# Fitting an antibody to a patch of lysines and greasy side chains

How do you bind a surface where positive charges sit right beside hydrophobic side chains? Covering the greasy parts pays off, but burying a charge without a partner is costly. That is the problem posed by this site on a phenylacetic acid degradation protein from Oceanospirillaceae.

Target sequence: MCLTKDEVIKIFSEGFPGSKAVIEEVGDNWAVMRLPANTKHLRPGATVSGPAMMTLTDAVMWVAIIAQKGMQGFHSVTSSLSINFLNRPKHGDLIAKAEILKLGKRLVVGEVRLYSEGDDTPVAFSTVTYAIPHIK

Starting antibody Fv: VH: QVQLRESGPGLVKPSQTLSLTCTVSGDSVSREGNYWNWIRQRPGRGLEWIGYIDGNGHTYYNPSLRSRIAISLETAKNQLSLRLSSVSAADTAIYYCARDGVVVTGYDLEPGTPFWGQGTLVTVSS VL: DIQMTQSPSSLSASVGDRVTITCRASHNVDDEVNWYQQKPGKAPKLLIYAADTLQSGVPSRFSGSGSRTDFTLTISSLQPEDFAAYYCQQDLDDAQTFGQGTRLEIK

A model of the two together, with the target as the first chain:
């Protein structure tokens, strides 16, 4: 890994200002993030939205990339994101687990699995491709 | 000033392992943003990319040569190396090392200046 | 594997001529194409990166254009020192493929 978890946390706060997502773990070509539930405003039957799941998917992949590439990854952009919603999420925190499958100089490919906290059955699966832009 | 210099034996026998070293001055082989490449050129032929290693040790190799390549960093000596196993006459070439990448300055990135070594001829012959 | 097909393979021109060399990628490489010049007995020298961005210290008579699969290197007014071999290279994919080269000779 190019960066430690603490370094990645600092950089994430700059890259995703205002995000409520929390970096749980970072390893060689993988990362885990949590999106805390806002239980203060939840209504009965409310669950995490599709757009929120896509946002967390994007964030956890970005975090995994930064941990491996450092600041070269800071301006990386999502080239494609394909997500399959497999099961309805439960009330509570959402857990995203990213795994980098190809760590290239200009292209990074990975997959992300999303889980409701406490459940090992995924609620979503995604493939994600990031592009690292030229510096001109 | 950044300089790269290839070194190694000029003659290697068939079926042996070709070993080259690239010595770097004026920059660190482990610096974030650096990509260290090996490129070769057969006599009278074009350029062929062999592979790269980044400052963190991540490697990527030319698929046609992948099973025979090993690229590594020797950070303490500020060097990178190429090993090419099971050589034949087809591996006779001038071998270059080259840097590309970016320069990290805080949260900003700048284009890295590319540098090439002068090249070293390796002949594979009985 | 992305192949780079360069044309022409050789070219004769006079000082002052406008010269164009083309390169075609087998797959979309966006703008990730570099152009190199190589003089006999010397290492290649980068001229253009990202299809159209001039490397520092390279004369403004050199320019690049193109995107996706079709790329062009242009020398607007050929000088005596420009007689050399020219190579395109894609670096979108990690297996950074070179074209076969164009030898530019004085007429």
């Amino acid at each position: 890994m190019c960066l430690t978890k603490d370094e990645v946390i600092k950089i994430f706060s700059e890259g995703f200002p205002g995000s409520k997502a929390v970096i749980e773990e970072v390893g060689d070509n993988w990362a885990v993030m949590r999106l805390p539930a806002n239980t203060k405003h939840l209504r009965p039957g409310a669950t995490v939205s599709g757009p929120a799941m896509m946002t967390l998917t994007d964030a956890v992949m970005w975090v995994a990339i930064i941990a491996q590439k450092g600041m070269q990854g800071f301006h990386s952009v999502t080239s494609s994101l394909s997500i399959n919603f497999l099961n309805r999420p439960k009330h509570g925190d959402l857990i995203a687990k990213a795994e980098i499958l190809k760590l290239g100089k200009r292209l990074v490919v990975g997959e992300v699995r999303l889980y409701s906290e406490g459940d090992d059955t995924p609620v979503a699966f995604s493939t994600v491709t990031y592009a690292i832009p030229h510096i001109k | 000033q950044v300089q790269l210099r290839e070194s190694g034996p000029g003659l290697v026998k068939p079926s042996q392992t070709l070993s080259l070293t690239c010595t770097v001055s004026g920059d660190s082989v482990s610096r974030e943003g650096n990509y260290w490449n090996w490129i070769r050129q057969r006599p009278g032929r074009g350029l062929e990319w062999i592979g790269y290693i980044d400052g963190n040790g991540h490697t990527y190799y030319n698929p046609s040569l992948r099973s025979r390549i090993a690229i590594s960093l020797e950070t303490a000596k500020n060097q990178l190396s190429l090993r090419l196993s099971s050589v034949s006459a087809a591996d006779t070439a001038i071998y270059y090392c080259a840097r590309d990448g970016v320069v990290v300055t805080g949260y900003d990135l700048e284009p890295g200046t590319p540098f090439w070594g002068q090249g070293t001829l390796v002949t594979v012959s009985s | 594997d992305i192949q780079m097909t360069q044309s022409p393979s050789s070219l004769s021109a006079s000082v002052g001529d406008r010269v164009t060399i083309t390169c075609r990628a087998s797959h979309n490489v966006d703008d990730e194409v570099n152009w190199y010049q190589q003089k006999p007995g010397k290492a290649p020298k980068l001229l253009i990166y990202a299809a159209d961005t001039l490397q520092s210290g390279v004369p403004s008579r050199f320019s690049g254009s193109g995107s996706r699969t079709d790329f062009t290197l242009t020398i607007s007014s050929l000088q005596p020192e420009d007689f050399a071999a020219y190579y395109c290279q894609q670096d979108l994919d990690d297996a950074q493929t070179f074209g076969q080269g164009t030898r530019l000779e004085i007429k």

Binder residues are marked HC (heavy chain) or LC (light chain), and unmarked residues are the target's. Numbering is sequential along each chain. All structures, and all verdicts on whether binding rises, falls or holds, are computed rather than measured. Each candidate is built from and compared with the current lead, initially the starting Fv.

## HC Tyr35Ile + HC Tyr52Lys + HC Asp100Asn

Q: Real talk, is this trio bad news for binding?

A: Yes, predicted binding suffers badly, and no reliable pose emerges. All three original residues meet Lys105: CDR-H1's HC Tyr35 lies against it while hydrogen-bonding to Lys69 and Gln72, CDR-H2's HC Tyr52 hydrogen-bonds to its backbone, and CDR-H3's HC Asp100 forms a salt bridge. Trading two rings and an acid for a more positive surface probably spoils that fit.

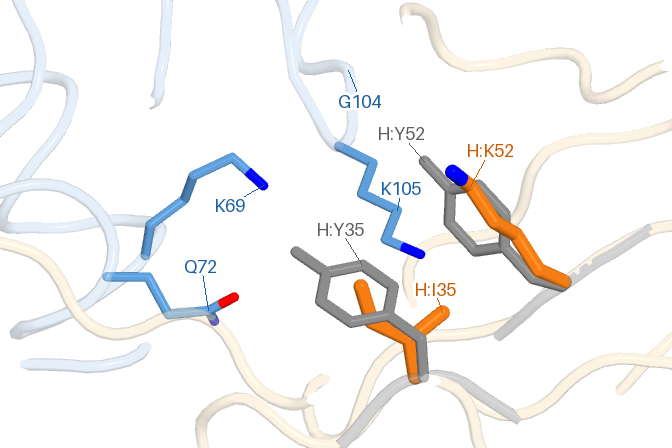
HC Tyr35Ile and HC Tyr52Lys near Lys69, Gln72 and Lys105, with old side chains gray, new ones orange and target residues blue. Each close-up shows one of several predicted models, with close polar atoms joined by dashes; the description keeps to bonds found in a majority of the models.

## HC Gly33Asp + HC His58Asn + HC Tyr60Lys

Q: Do these replacements reduce affinity for the target?

A: Yes, predicted affinity falls sharply, leaving the pose uncertain. In the current lead, HC Gly33 grazes Gln72, HC His58 rests against Leu103, and HC Tyr60 has no lasting contact. Aspartate may crowd the glycine's spot, and another lysine may be unwelcome near this positive surface.

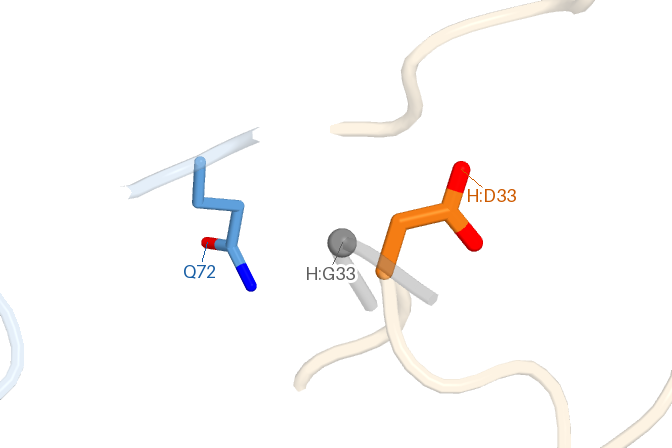
HC Gly33Asp beside Gln72.

## HC Glu32Lys + HC Tyr35Trp + HC Asp100Gln

Q: After these replacements, does the binder hold the target more or less avidly?

A: Much less avidly, the prediction suggests, with no dependable pose. HC Glu32 normally hydrogen-bonds to the Met71 backbone. Reversing its charge, enlarging HC Tyr35 and neutralizing Lys105's acidic partner could each contribute.

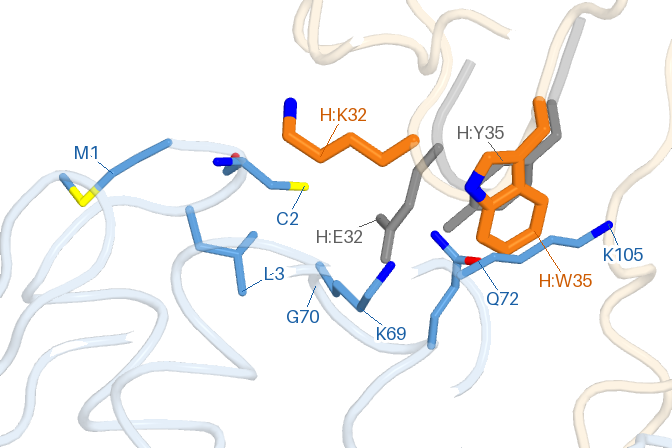
HC Glu32Lys and HC Tyr35Trp near Lys69, Gly70, Gln72 and Lys105.

## HC Val102Thr + HC Pro111Trp + LC Asp31Thr + LC Asp94Asn

Q: Is the binder improved by these four replacements?

A: It appears not; computed binding is far worse and the pose is unresolved. HC Val102 and HC Pro111 in CDR-H3 nestle against Ile135, which may tolerate neither added polarity nor bulk. The LC replacements also remove the charges that pair LC Asp31 with Lys136 and LC Asp94 with Lys102.

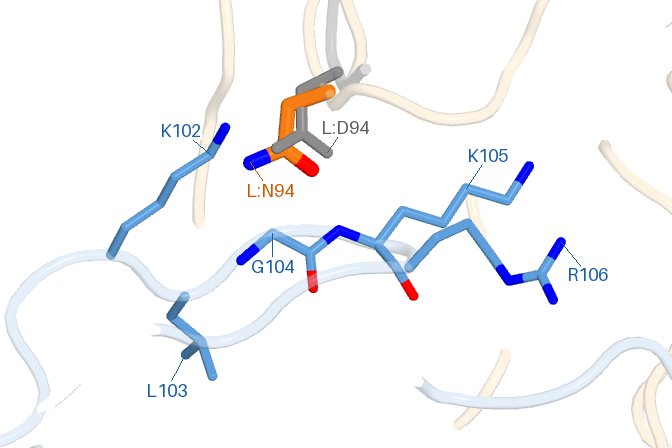
LC Asp94Asn beside the stretch from Lys102 to Arg106.

## HC Asn34Leu + HC His58Asn + LC Glu32Tyr

Q: Real talk, is this combination bad news for binding?

A: No, good news: predicted binding rises greatly, and this becomes the current lead. In CDR-L1, LC Glu32 had a salt bridge to Arg106 and a hydrogen bond to His134. The tyrosine instead lies against Arg106, Ile132 and His134 and hydrogen-bonds to the Ile132 backbone.

A broad ring with a polar tip plausibly suits this mixed surface, though the replacement is not tested alone. Neither new HC residue makes steady contact, and the LC Asp31 bridge to Lys136 disappears.

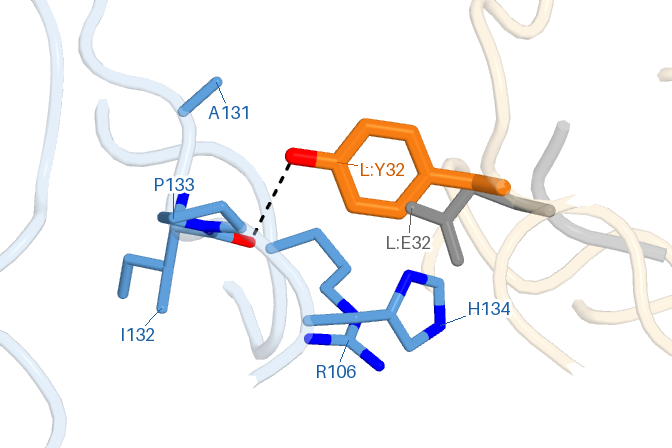
LC Glu32Tyr among Arg106, Ile132 and His134.

## HC Val104Ile + HC Pro114Ser + LC Val33Leu

Q: Does this trio reduce affinity for the target?

A: No, predicted affinity stays about the same, so the current lead stands. The longer HC Ile104 keeps valine's contact with Met71 and reaches Gln72, while the other two positions stay off the target. Contacts lost elsewhere, HC Leu109 with Gln72 and LC Tyr49 with Lys136, may offset any gain.

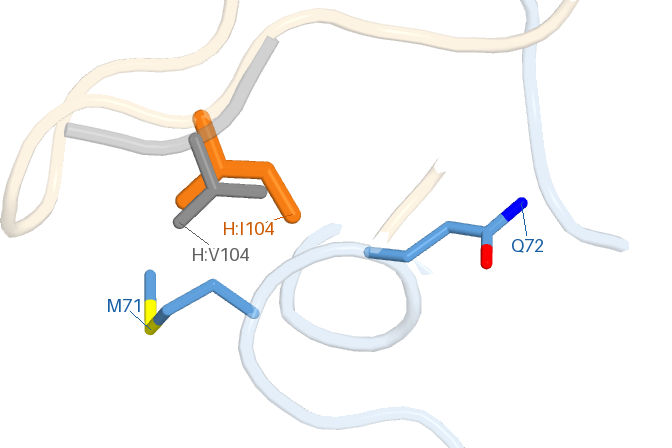
HC Val104Ile beside Met71 and Gln72.

## LC Tyr32Phe + LC Tyr49Arg + LC Asp91Asn

Q: With these three in place, is the target bound more or less avidly?

A: Far less avidly, according to the model. LC Phe32 still touches Arg106 and His134 but, lacking a hydroxyl, loses the bond to Ile132. CDR-L3's LC Asp91 gives up its Arg106 salt bridge for neutral hydrogen bonds, and the framework's LC Arg49 bonds to the Ile135 backbone where tyrosine leaned on Lys136. HC Tyr52 also loses its bond to Lys105. Salt bridges regained by LC Asp31 and LC Asp94 apparently cannot compensate.

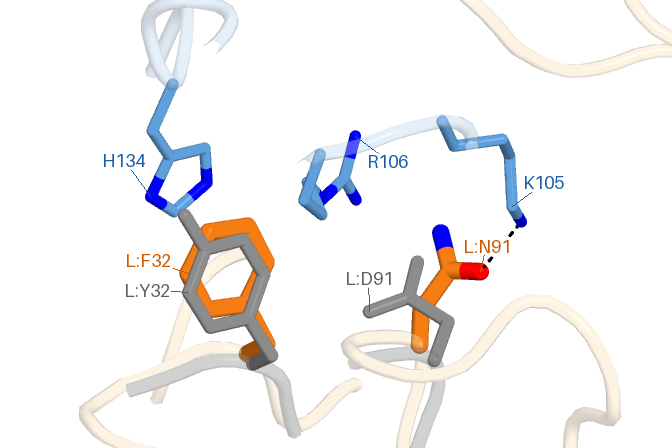
LC Tyr32Phe and LC Asp91Asn near Lys105, Arg106 and His134.

## HC Asp100Val + HC Tyr107Asp + LC Asp31Pro

Q: Is the binder improved by this set?

A: It appears not; predicted binding worsens greatly, without a trustworthy pose. Valine cannot salt-bridge to Lys105, and aspartate is a poor substitute for the HC Tyr107 ring against greasy Met71. LC Asp31 only skims the target here, although proline could distort its loop.

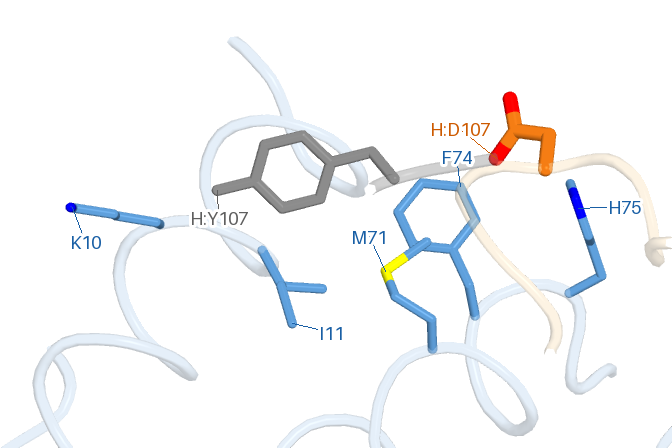
HC Tyr107Asp near Ile11, Met71 and Phe74.

## HC Tyr60Asp + HC Val104Ile + HC Thr113Pro

Q: Real talk, are these replacements bad news for binding?

A: No, predicted binding rises, and the candidate becomes the current lead. Where tyrosine had no steady partner, HC Asp60 in CDR-H2 forms a salt bridge with Lys102. LC Asp94 now pairs with that lysine too, while letting go of Gly104 and the Lys105 backbone. HC Ile104 stays against Met71, and HC Pro113 has no lasting contact. The new acid is a plausible contributor, especially as lysine here belonged to a much poorer candidate.

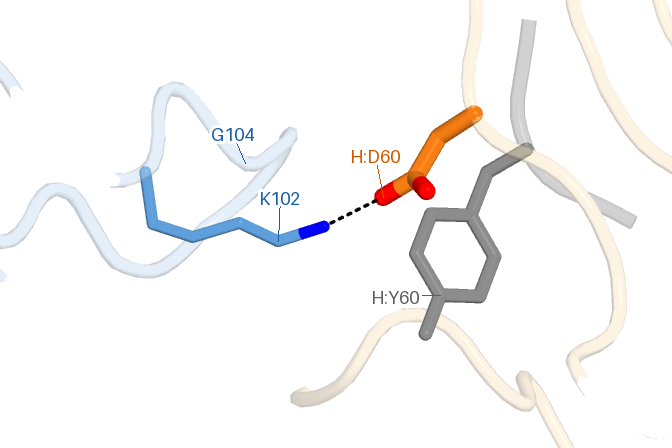
HC Tyr60Asp near Lys102 and Gly104.

## HC Tyr35Trp + LC Tyr32Ile + LC Asn34Asp

Q: Do these changes reduce affinity for the target?

A: Yes, computed affinity drops steeply, and no pose is convincing. Tryptophan probably cannot reproduce HC Tyr35's bonds to Lys69 and Gln72. Isoleucine lacks both the ring and the hydroxyl that LC Tyr32 presents to the Ile132–His134 stretch. LC Asn34 merely brushes His134, so its role is unclear.

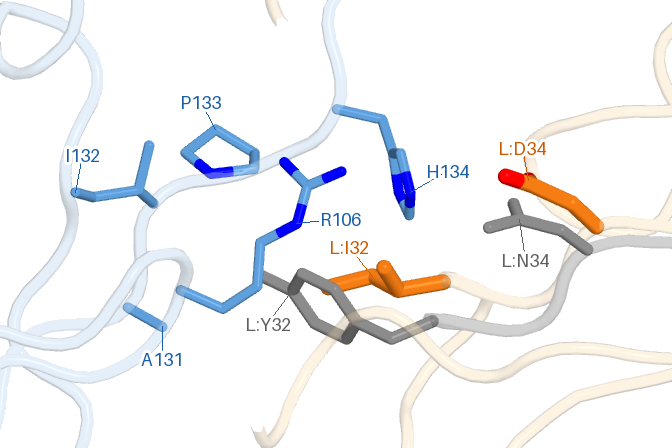
LC Tyr32Ile and LC Asn34Asp near Arg106, Ile132 and His134.

## HC Glu32His + HC Tyr52Asp + HC Ile104Tyr + LC Asn34Lys

Q: After these four replacements, is binding more or less avid?

A: Much less avid, the model suggests, and it finds no reliable pose. The changes put at risk HC Glu32's bond to the Met71 backbone and HC Ile104's fit against that residue. HC Tyr52 both covers Lys105 and bonds to its backbone, a job aspartate may be too short for despite its attractive charge.

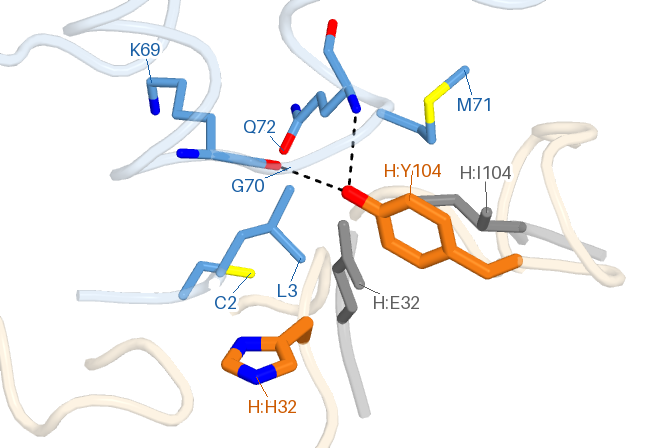
HC Glu32His and HC Ile104Tyr near Cys2, Met71 and Gln72.

## LC Tyr49Arg + LC Thr53Val + LC Asp91Asn

Q: Is the binder improved by this trio?

A: It appears not; modelled binding is far worse. LC Val53 gains closer contact with Lys136, but LC Arg49 swaps tyrosine's contacts with His134 and Lys136 for a bond to the Ile135 backbone. Again the Arg106 salt bridge and HC Tyr52's hydrogen bond vanish. LC Tyr32 is intact this time, which points toward the recurring LC Tyr49Arg + LC Asp91Asn pair without separating the two.

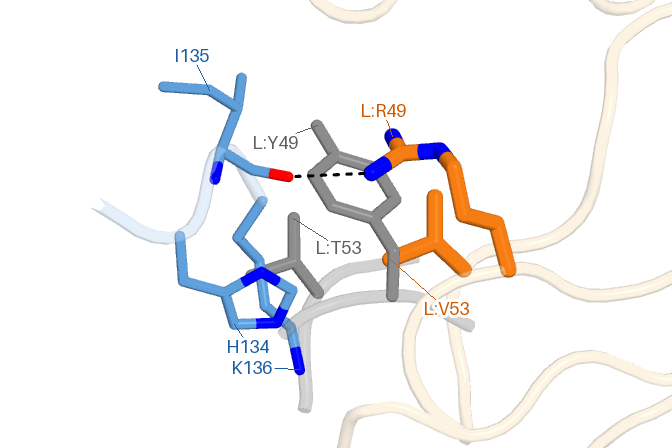
LC Tyr49Arg and LC Thr53Val beside His134, Ile135 and Lys136.

## HC Gly33Glu + HC Leu109Val + LC Leu92Gln

Q: Real talk, is this set bad news for binding?

A: Yes, predicted binding suffers heavily, with the pose left in doubt. CDR-H3's HC Leu109 spans Met71 and Ile135, a reach valine may lack. Glutamine puts a polar group where LC Leu92 meets Leu107, and glutamate may crowd Gln72.

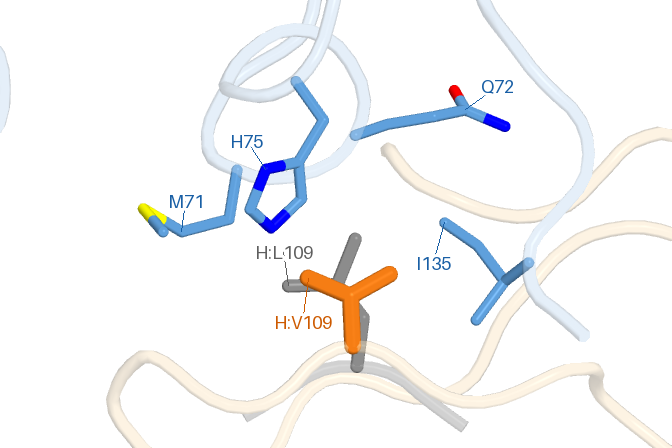
HC Leu109Val near Met71 and Ile135.

## HC Tyr52Leu + HC Leu109Asp + LC Tyr49Asp

Q: Does this combination reduce affinity for the target?

A: Yes, expected affinity plunges, and no credible pose remains. HC Leu52 has no hydroxyl for the Lys105 backbone, HC Asp109 would bring charge between Met71 and Ile135, and LC Asp49 gives up the ring against His134 and Lys136. Even on a positive target, acids seem poor stand-ins for nonpolar contact.

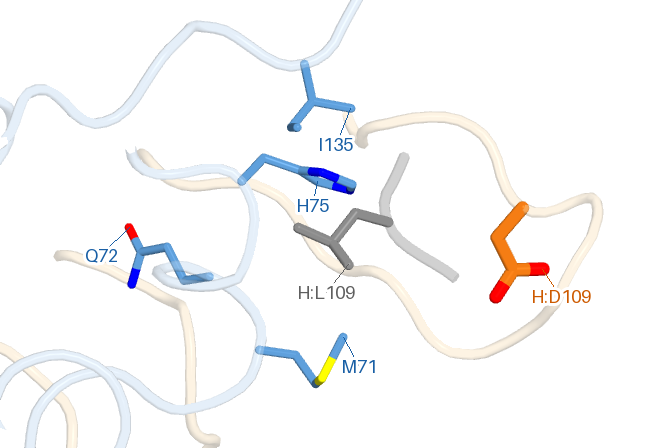
HC Leu109Asp near Met71 and Ile135.

## HC Thr59Lys + HC Gly112Ala + LC Val29Ile + LC Gln55Glu

Q: After these changes, is the target held more or less avidly?

A: More avidly, the prediction suggests, making this the current lead. None of these CDR positions steadily touches the target before or after, so direct contacts don't explain the gain. Elsewhere, HC Val102 meets Gln72, LC Asp94 recovers Gly104 and its bond to the Lys105 backbone, and HC Arg66 no longer sits near the like-charged Lys102. The loops may simply settle better.

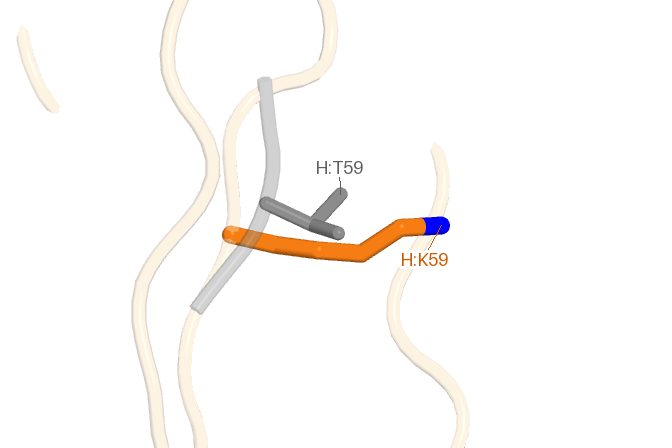
HC Thr59Lys, with no target residue close enough to draw.

## LC Tyr49Ser + LC Asp91Thr + LC Leu92Ile

Q: Is the binder improved by these LC replacements?

A: It appears not; predicted binding is far weaker and the pose unsettled. Serine is probably too small to cover His134 and Lys136. Threonine lacks the charge of LC Asp91, which pairs with Arg106 and also hydrogen-bonds to His134. Isoleucine's different branching may disturb the contact with Leu107.

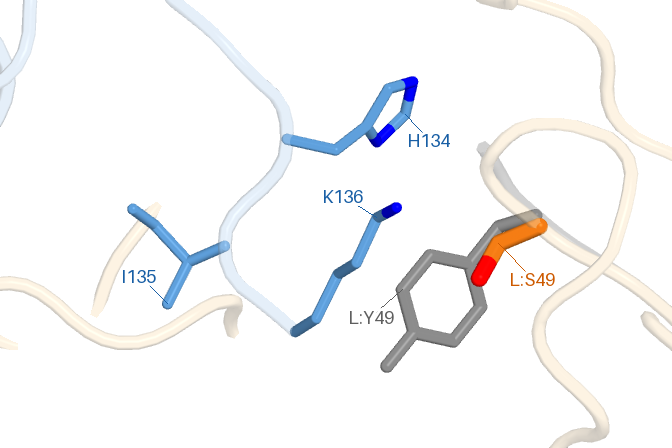
LC Tyr49Ser beside His134, Ile135 and Lys136.

## HC Asn58Thr + HC Asp100Tyr + LC Tyr32Trp + LC Leu92Lys

Q: Real talk, are these four bad news for binding?

A: Yes, computed binding suffers greatly, with no dependable pose. Lys105 loses its acidic partner, LC Trp32 adds bulk without tyrosine's hydroxyl, and LC Lys92 would set a charge against Leu107. HC Asn58 has only glancing contact with Leu103, so it probably matters less.

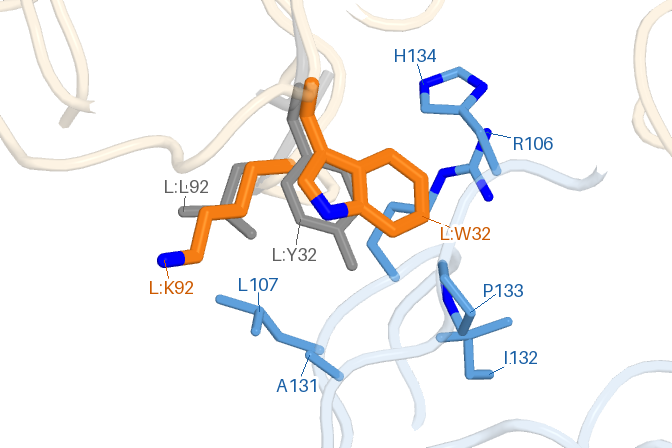
LC Tyr32Trp and LC Leu92Lys near Arg106, Leu107, Ile132 and His134.

## The resulting design

The best design carries HC Asn34Leu + HC His58Asn + HC Thr59Lys + HC Tyr60Asp + HC Val104Ile + HC Gly112Ala + HC Thr113Pro + LC Val29Ile + LC Glu32Tyr + LC Gln55Glu. It is predicted to bind far better than the starting Fv, through a confidently modelled interface.

Final sequence: VH: QVQLRESGPGLVKPSQTLSLTCTVSGDSVSREGLYWNWIRQRPGRGLEWIGYIDGNGNKDYNPSLRSRIAISLETAKNQLSLRLSSVSAADTAIYYCARDGVVITGYDLEPAPPFWGQGTLVTVSS VL: DIQMTQSPSSLSASVGDRVTITCRASHNIDDYVNWYQQKPGKAPKLLIYAADTLESGVPSRFSGSGSRTDFTLTISSLQPEDFAAYYCQQDLDDAQTFGQGTRLEIK

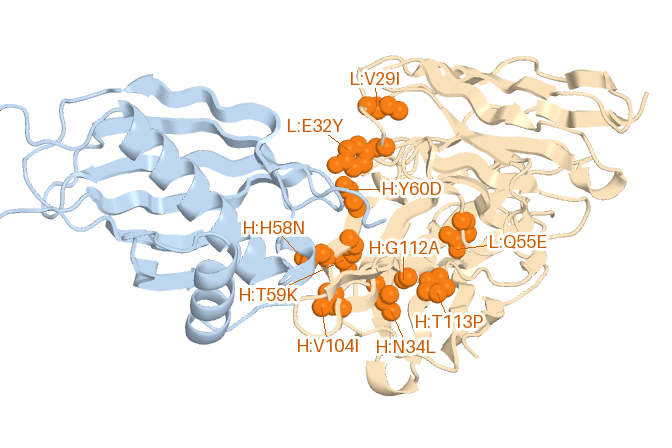
The final complex, with the target pale blue, the binder pale orange and side chains that differ from the start as orange spheres.

## What this target wants

Because replacements come in groups, these preferences are inferences. The predictions favor aspartates facing the target's positive charges: HC Asp100 for Lys105, LC Asp91 for Arg106, HC Asp60 and LC Asp94 for Lys102, and LC Asp52 for Lys136.

They favor tyrosine where the surface is mixed. HC Tyr35 and HC Tyr52 flank Lys105, LC Tyr32 covers Arg106 and Ile132–His134, and LC Tyr49 rests against His134 and Lys136. The greasy spots call for nonpolar partners: HC Val102, HC Ile104, HC Tyr107, HC Leu109 and HC Pro111 around Met71 and Ile135, and LC Leu92 at Leu107.

The predictions argue against neutralizing the paired aspartates, exchanging these tyrosines even for other aromatics, putting charge on the greasy spots, adding positive residues at the contact surface, or giving HC Gly33 an acidic side chain.